An aspartate sits between an isoleucine and a cysteine in an exposed loop of cyanobacterial ferredoxin, placing a negative charge beside a largely nonpolar patch. That loop and its surroundings formed the target site on this small iron-sulfur electron carrier.

Target sequence: MPHTIVTETCEGVADCVEACPVACIHPGDGKNTIGTDWYWIDFATCIDCGICLQVCPVEGAILPEERPDLQKSPA

The starting design was an 81-residue minibinder: SPSRIAAAVAIIRDVARENGATVIKATVKPDPEENRFAVTVITDLGELTFRPGSIEINTSPENSRLQAESMVNILRGRAKQ

Computed backbone of the complex, before any changes:
Amino acid sequence: MPHTIVTETCEGVADCVEACPVACIHPGDGKNTIGTDWYWIDFATCIDCGICLQVCPVEGAILPEERPDLQKSPA
Amino acid sequence: SPSRIAAAVAIIRDVARENGATVIKATVKPDPEENRFAVTVITDLGELTFRPGSIEINTSPENSRLQAESMVNILRGRAKQ
Repeated sequence: MPHTIVTETCEGVADCVEACPVACIHPGDGKNTIGTDWYWIDFATCIDCGICLQVCPVEGAILPEERPDLQKSPA
Repeated sequence: SPSRIAAAVAIIRDVARENGATVIKATVKPDPEENRFAVTVITDLGELTFRPGSIEINTSPENSRLQAESMVNILRGRAKQ
């Protein structure tokens, strides 16, 4: 079960992008609702290793479950 | 599969050593909510936990090496701070 980056909680800290061993984390278009850059996980490529969750400094930005409803561009 | 996890830990130890880190301890804990395991790796540079979702996929030699390289890069970055 892949991990999810919650678009509206992500603060544009790209530590997860650098940390992903399979490079499945990509930049989102534009800004999220809080006005920051955001990233998203390609669920099909994710190996569910949890490294992105471990490195992200923003609490609640990454969830250890597949939640496509939370990984959306806000407009 | 304990033998696959042991093989993956051995790769992690080898990759860490090649990159200047020493694995002090690696522990495997069950994740009762997800029917999975969490692997915590304690090194002289710090500690990192990861959760293999598919034991076969996450403990393959290729994926073990990739995860270990990422782990060492993360821990080395933290140690320089």

All structures and outcomes here were computed by structure prediction, and none was measured in a laboratory. Each step applied one or more mutations to the binder and was compared with the running best. At first that was the starting design, which could not be placed on the target with confidence.

## Step 1: Asn58

Changing Asn58 to Thr, in the binder's second helix, had a negative predicted effect. Neither version had a reliable position on the target, so no contacts could explain the difference. The starting design remained the running best.

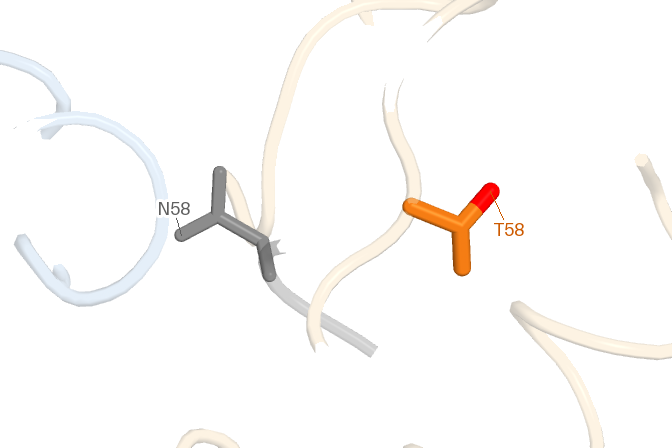
Asn58 to Thr, with the old binder laid onto the new pose, the old side chain in gray and the new in orange; target residues, blue in close-ups, are too distant to appear here. Throughout, dashed lines are the polar contacts of just the one model drawn; only those that persist from model to model count as bonds in the text.

## Step 2: Val28, Gln67 and Lys80

With Val28 to Ala, Gln67 to Ile and Lys80 to Ala, the binder was predicted to bind much more tightly. A defined complex emerged, in which Ile67 on the third helix lay against the target's Ile47, Cys49 and Ile51. Ala28 in the first strand and Ala80 in the third helix made no consistent target contact.

Replacing a polar amide with a hydrocarbon at this nonpolar patch was the likeliest explanation, although the step did not isolate it. All three mutations were carried forward.

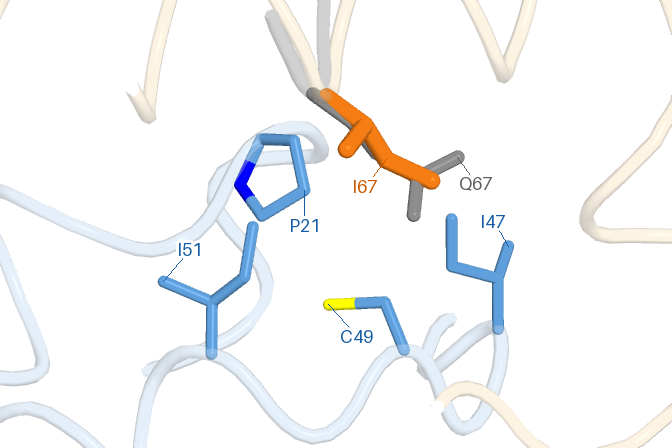
Gln67 to Ile, with target residues Pro21, Ile47, Cys49 and Ile51.

## Step 3: Asn58

Asn58 to Arg underperformed in silico by a wide margin. The asparagine had hydrogen-bonded to the backbone of the target's Ile47 and Asp48 and rested against its Cys49. With arginine, the binder had no dependable placement. A short amide probably suited this close approach to the target backbone better than a long, charged side chain.

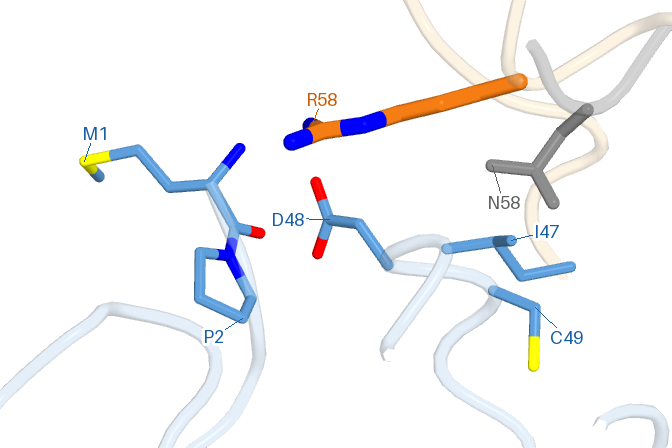
Asn58 to Arg, laid onto the earlier design's pose, near target residues Ile47, Asp48 and Cys49.

## Step 4: Ile57

Ile57 to Lys, in the second helix, was expected to enhance affinity and entered the running best. Both side chains leaned on the target's Ile47, as lysine can through its hydrocarbon stem.

Elsewhere, binder Leu66 gained contact with target Pro21, while binder Ser54 and Asn58 lost their hydrogen bonds to target Asp48 and binder Ile67 left target Cys49. A positive charge may have suited this acidic target, but the contacts alone did not explain the gain.

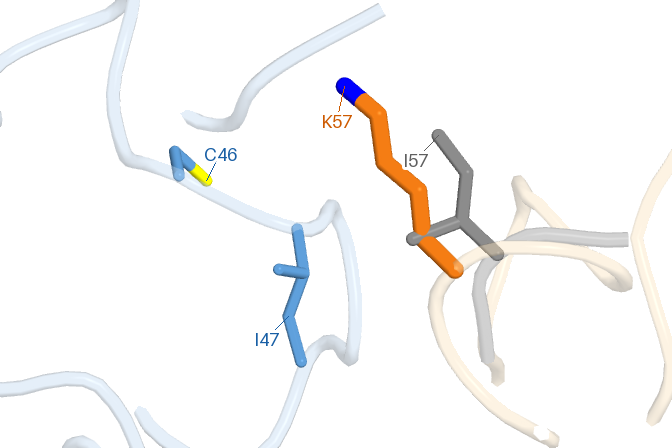
Ile57 to Lys, beside target residues Cys46 and Ile47.

## Step 5: Arg36, Thr49 and Ser54

The predicted effect of Arg36 to Met, Thr49 to Lys and Ser54 to His was strongly negative, and the complex became uncertain. From the binder's second strand, Arg36 had formed a salt bridge with target Asp48 and a hydrogen bond to the backbone of target Pro64. Thr49 in the third strand and Ser54 in the following loop had only grazed the target. Losing the arginine's charge was therefore a plausible cause, though not an isolated one.

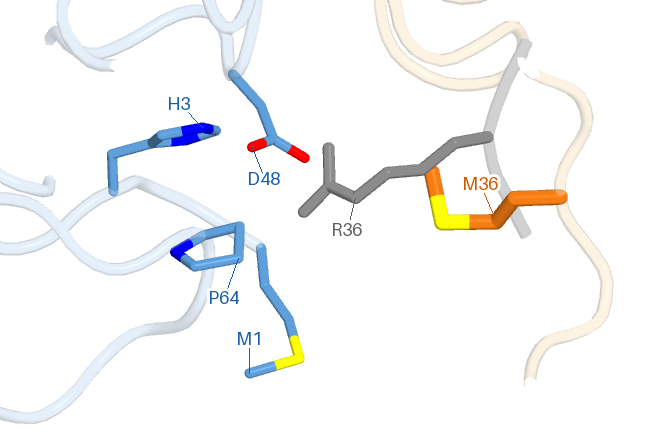
Arg36 to Met, with target residues Met1, His3, Asp48 and Pro64.

## Step 6: Arg36

On its own, Arg36 to Trp was expected to reduce affinity sharply. The links to the target's Asp48 and Pro64 disappeared, and tryptophan found no lasting contact in their place. This suggested that the position needed arginine's charge and hydrogen-bonding reach, for which bulk was no substitute.

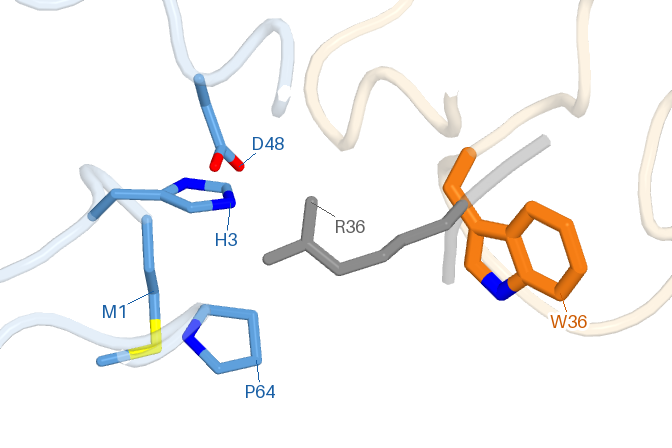
Arg36 to Trp, with target residues Met1, His3, Asp48 and Pro64.

## Step 7: Phe50, Arg51 and Pro52

A variant combining Phe50 to Leu, Arg51 to Glu and Pro52 to Arg was predicted to bind far more weakly. Leu50, in the third strand, still met target Ile51. In the adjoining loop, Glu51 lost the arginine's faint contacts, and Arg52 merely brushed the target's Asp48 and Pro64, whereas proline had sat against its Cys49.

The backbone hydrogen bond between binder Gly53 and target Asp48 also vanished, and the third helix both gained and lost contacts. Removing the rigid proline or adding an acid near Asp48 may have disturbed the loop.

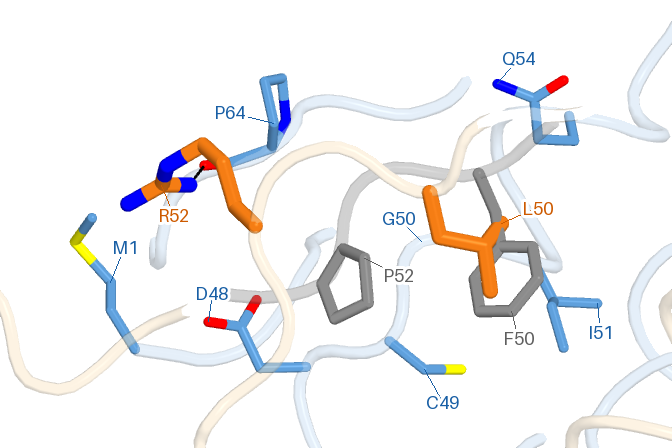
Phe50 to Leu and Pro52 to Arg, with target residues including Asp48, Cys49, Ile51 and Pro64.

## Step 8: Asn63

Asn63 to Arg, in the third helix, had a large negative predicted effect. Arginine kept the contact with target Ile47, but binder Lys57 and Asn58 no longer lay against that residue, and Asn58 also left target Cys49. New contacts from binder Ser54 and Ile67 did not compensate. The longer side chain may have crowded its neighbours away from the target loop.

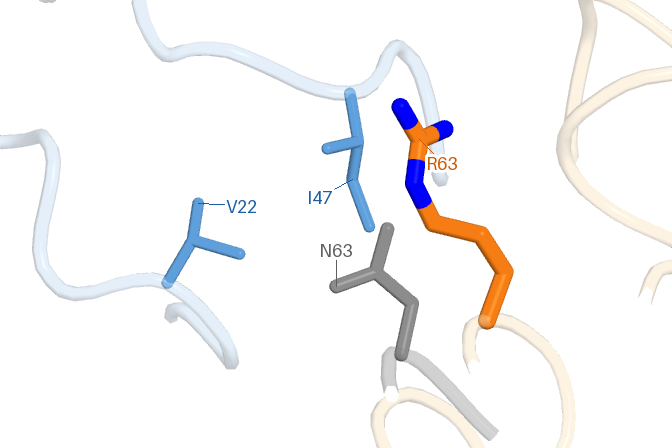
Asn63 to Arg, beside target residues Val22 and Ile47.

## Step 9: Arg36, Gly53 and Asn63

Together, Arg36 to Asn, Gly53 to Asn and Asn63 to Tyr greatly underperformed in silico. In the binder's loop, Asn53 kept the backbone hydrogen bond with target Asp48 and added further contact with it, while Tyr63 stayed on target Ile47. However, Asn36 made neither of the arginine's interactions, and binder Asn58 and Leu66 lost packing. The added hydrogen bonding to Asp48 apparently could not offset these losses.

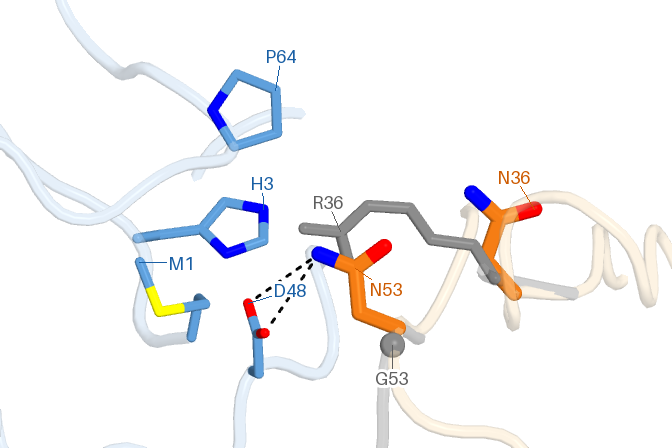
Gly53 to Asn and Arg36 to Asn, with target residues Met1, His3, Asp48 and Pro64.

## Step 10: Arg51

The loop mutation Arg51 to Ala was expected to reduce affinity substantially. Arginine had only skimmed the target's Asp48 and Cys49, and alanine still skimmed Cys49, so direct contacts explained little. Elsewhere, binder Asn58 lost its packing against target Ile47, and binder Leu66 and Ile67 drew away from target Pro21. Arg51 may have acted indirectly, through its charge or by supporting the loop's shape.

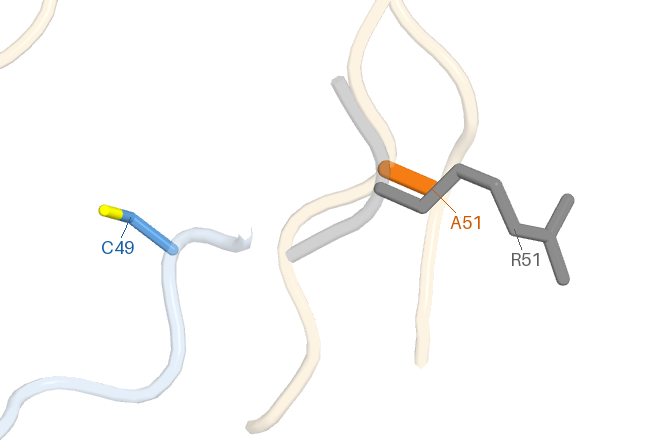
Arg51 to Ala, near target residue Cys49.

## Step 11: Phe50

With Phe50 to Leu alone, the binder was predicted to bind more weakly. Leucine retained target Ile51 and also reached target Gln54. New hydrogen bonds formed to the target's Met1 and Asp48, but binder Asn58 and Asn63 lost packing against the target loop. The aromatic ring may have seated the binder better. The penalty was milder than in step 7, suggesting that the loop mutations had contributed there.

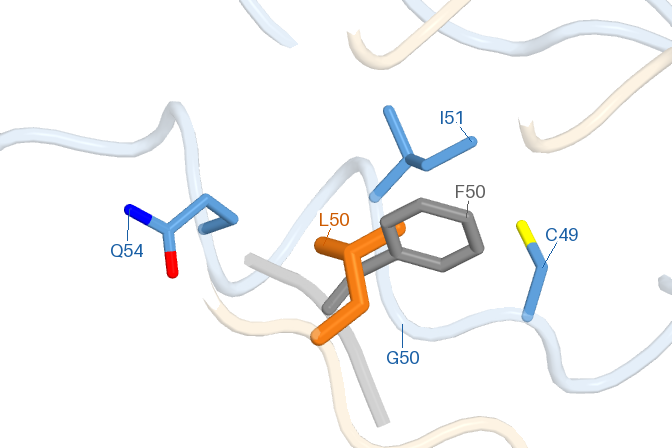
Phe50 to Leu, with target residues Cys49, Gly50, Ile51 and Gln54.

## Step 12: Leu48, Phe50 and Asn58

Combining Leu48 to Gly, Phe50 to Leu and Asn58 to Ser gave a strongly negative predicted effect, with no reliable binding arrangement. In the third strand, Leu48 and Phe50 had covered the target's Gln54 and Ile51, while binder Asn58 had bonded to the backbone of target Ile47. Each mutation made a contacting residue smaller, and glycine may also have loosened the strand, but their shares could not be separated.

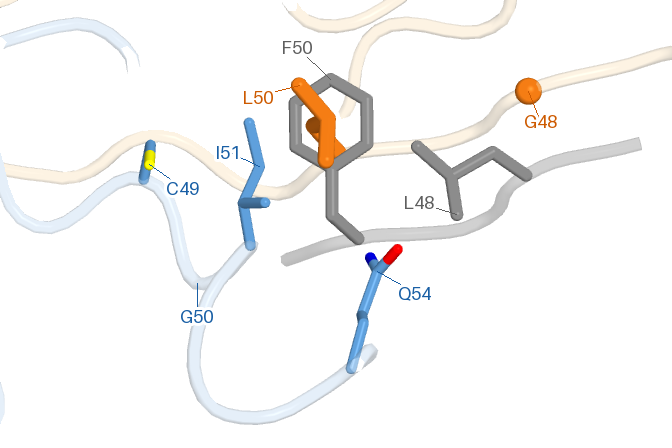
Phe50 to Leu and Leu48 to Gly, with target residues Cys49, Gly50, Ile51 and Gln54.

## Step 13: Ser70

Ser70 to Val, in the third helix, outperformed the running best in silico and was carried forward. Serine had hydrogen-bonded to the backbone of target Ala19 and touched target Pro21. Valine gave up that bond and nestled against both residues, while binder Arg78 gained a hydrogen bond to target Gln54. Alanine and proline offer mostly hydrocarbon surface, which probably favored a small nonpolar partner over a hydroxyl.

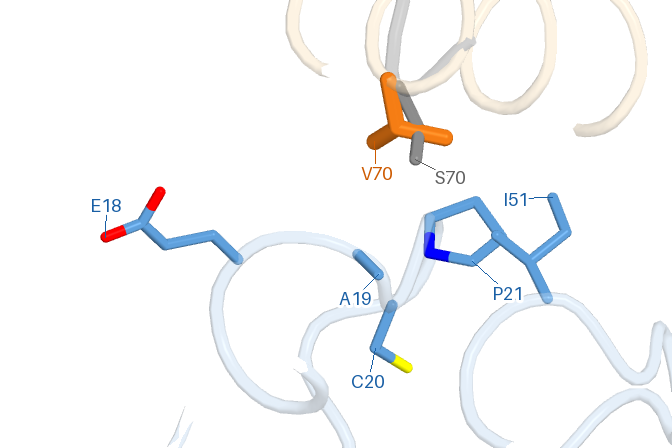
Ser70 to Val, with target residues including Ala19, Cys20 and Pro21.

## Step 14: Leu66, Ile67 and Ile74

Leu66 to Tyr, Ile67 to Met and Ile74 to Arg were together expected to reduce affinity greatly. The original third-helix residues had formed a nonpolar ridge over the target's Ala19, Pro21, Ile51 and Val55, and the variant could not be positioned reliably. Added bulk, flexibility and charge may each have spoiled that fit.

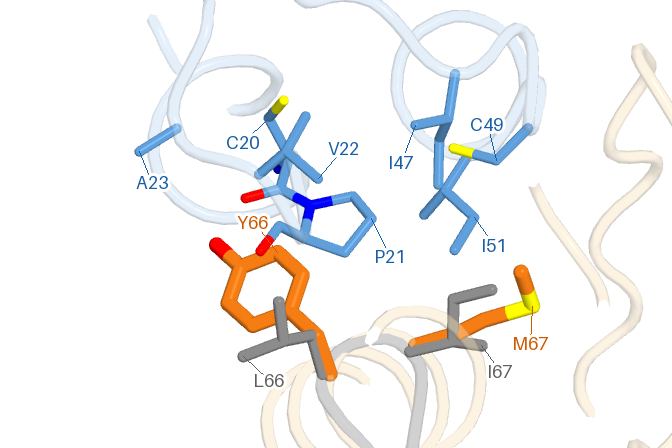
Leu66 to Tyr and Ile67 to Met, laid onto the earlier design's pose, with target residues including Pro21, Ile47 and Ile51.

## Step 15: Ile67

After Ile67 to Glu, the binder was predicted to bind much more weakly. Isoleucine had lain against the target's Pro21 and Ile51, and glutamate left no well-defined complex. Burying a carboxylate against these nonpolar residues would probably be costly. The result supported, without proving, the idea that Ile67 had driven the gain in step 2.

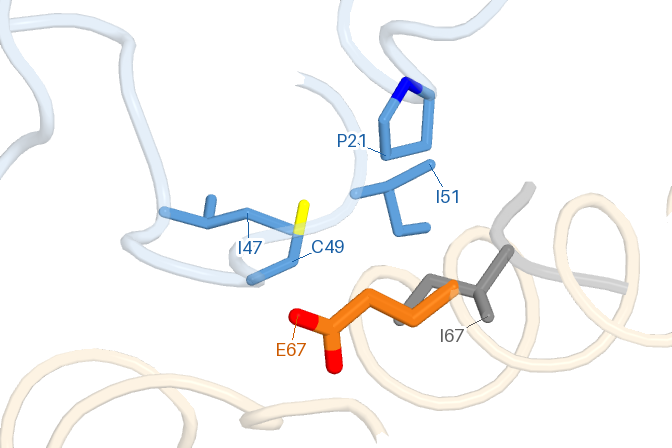
Ile67 to Glu, with target residues Pro21, Ile47, Cys49 and Ile51.

## Step 16: Arg36, Arg51 and Lys57

The variant carrying Arg36 to Tyr, Arg51 to Asn and Lys57 to Gln underperformed heavily in silico and had no trustworthy placement. It removed three positive charges from around the target's Ile47 and Asp48, including the salt-bridge partner. This agreed with steps 6 and 10, where replacing either arginine had been costly, but revealed little about Gln57 itself.

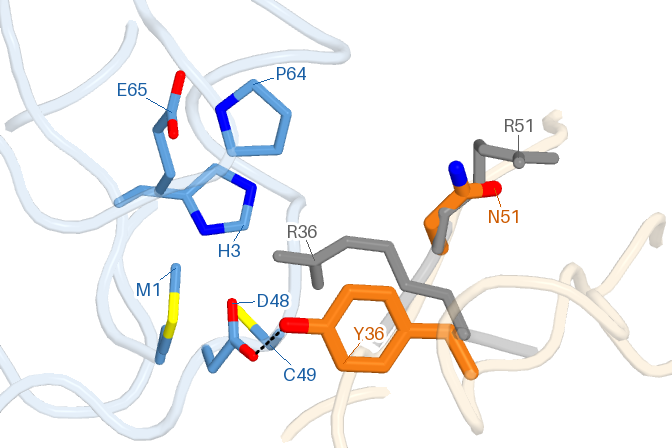
Arg36 to Tyr and Arg51 to Asn, with target residues including Asp48, Cys49 and Pro64.

## Step 17: Arg36, Ser54 and Val70

For Arg36 to Pro, Ser54 to Gln and Val70 to Ile, the predicted effect was large and negative, and the binding position was unresolved. Proline could not pair with target Asp48 and tends to disrupt strands, which may have been enough. Whether the target's Ala19 and Pro21 could accommodate isoleucine in place of valine remained open, as did the effect of changing the peripheral Ser54.

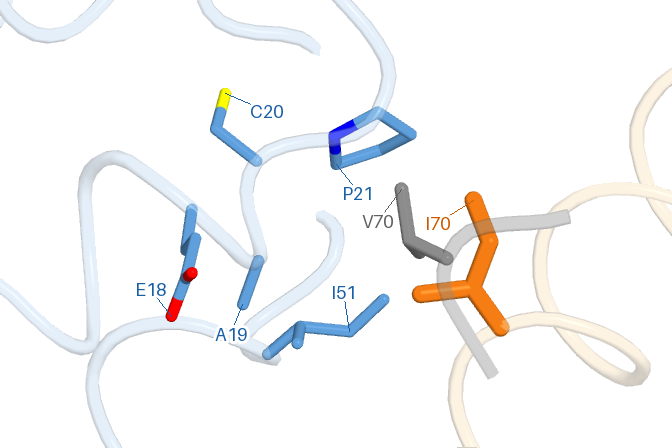
Val70 to Ile, with target residues including Ala19, Pro21 and Ile51.

## Step 18: Asn63, Ile67 and Ile74

A binder with Asn63 to Gln, Ile67 to Leu and Ile74 to Met was predicted to bind far more weakly. The original side chains had spanned the target's Ile47, Pro21, Ile51, Ala19 and Val55, and no convincing complex formed without them. Each mutation preserved chemical class, so length and branching probably mattered somewhere along this face of the third helix.

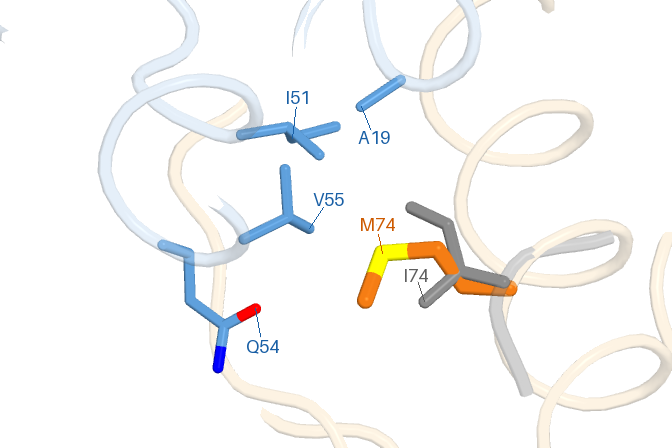
Ile74 to Met, laid onto the earlier design's pose, with target residues Ala19, Ile51, Gln54 and Val55.

## Step 19: Pro52, Gly53 and Asn58

Pro52 to Arg, Gly53 to Ser and Asn58 to Ser were expected to reduce affinity markedly, and the binder's placement became uncertain. Pro52 had rested on target Cys49, Gly53 had bonded backbone to backbone with target Asp48, and Asn58 had held the target's Ile47 and Cys49. Proline and glycine strongly influence loop shape, so the fit may have been distorted, although no single mutation could be blamed.

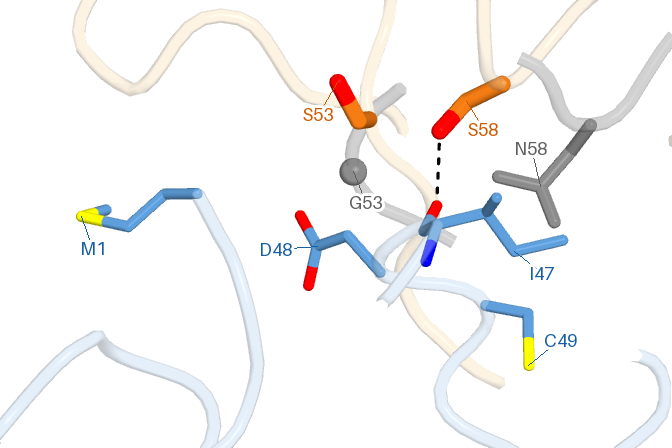
Asn58 to Ser and Gly53 to Ser, with target residues Met1, Ile47, Asp48 and Cys49.

## The overall best

The design from step 13 ranked highest and was predicted to bind far more tightly than the start, with a confidently modelled interface. It carried Val28 to Ala, Ile57 to Lys, Gln67 to Ile, Ser70 to Val and Lys80 to Ala.

Final sequence: SPSRIAAAVAIIRDVARENGATVIKATAKPDPEENRFAVTVITDLGELTFRPGSIEKNTSPENSRLIAEVMVNILRGRAAQ

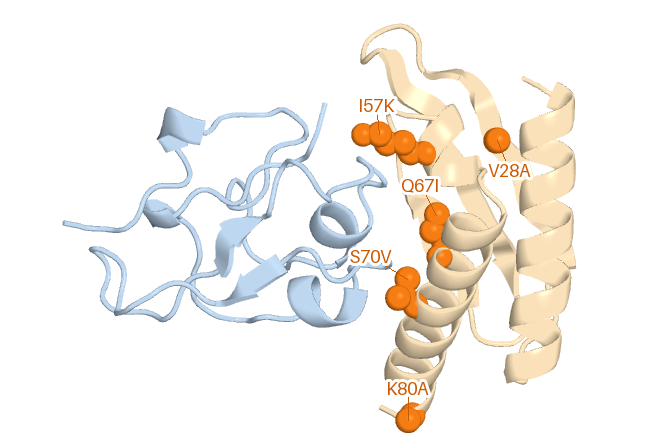
The final complex, with the target in pale blue, the binder in pale orange and side chains that differ from the start as orange spheres.

## What this target wanted from a binder

The predictions favored a nonpolar helical face, with binder Leu66, Ile67, Val70 and Ile74 covering the target's Ala19, Pro21, Ile51 and Val55. Single mutations supported isoleucine over glutamate at position 67 and valine over serine at position 70. Alongside, binder Phe50 suited target Ile51 better than leucine did, while binder Leu48 and Arg78, neither tested alone, met target Gln54.

At the target's aspartate loop, the predictions favored positive charge and a close backbone fit. Binder Arg36 paired with target Asp48, and every variant that replaced it fared much worse. Arginine was also preferred to alanine at binder position 51, and lysine to isoleucine at position 57. Binder Pro52 and Gly53 lay along the target loop, and the compact amides of Asn58 and Asn63 met its Ile47.

The changes to avoid, on this computed evidence, were removing Arg36 or Arg51, putting an acid at position 67, and placing arginine at position 58 or 63, where positive charge did not help despite the acidic target. Even conservative mutations on the helical face were poorly tolerated when combined, so the predictions favored preserving its shape as well as its nonpolar character.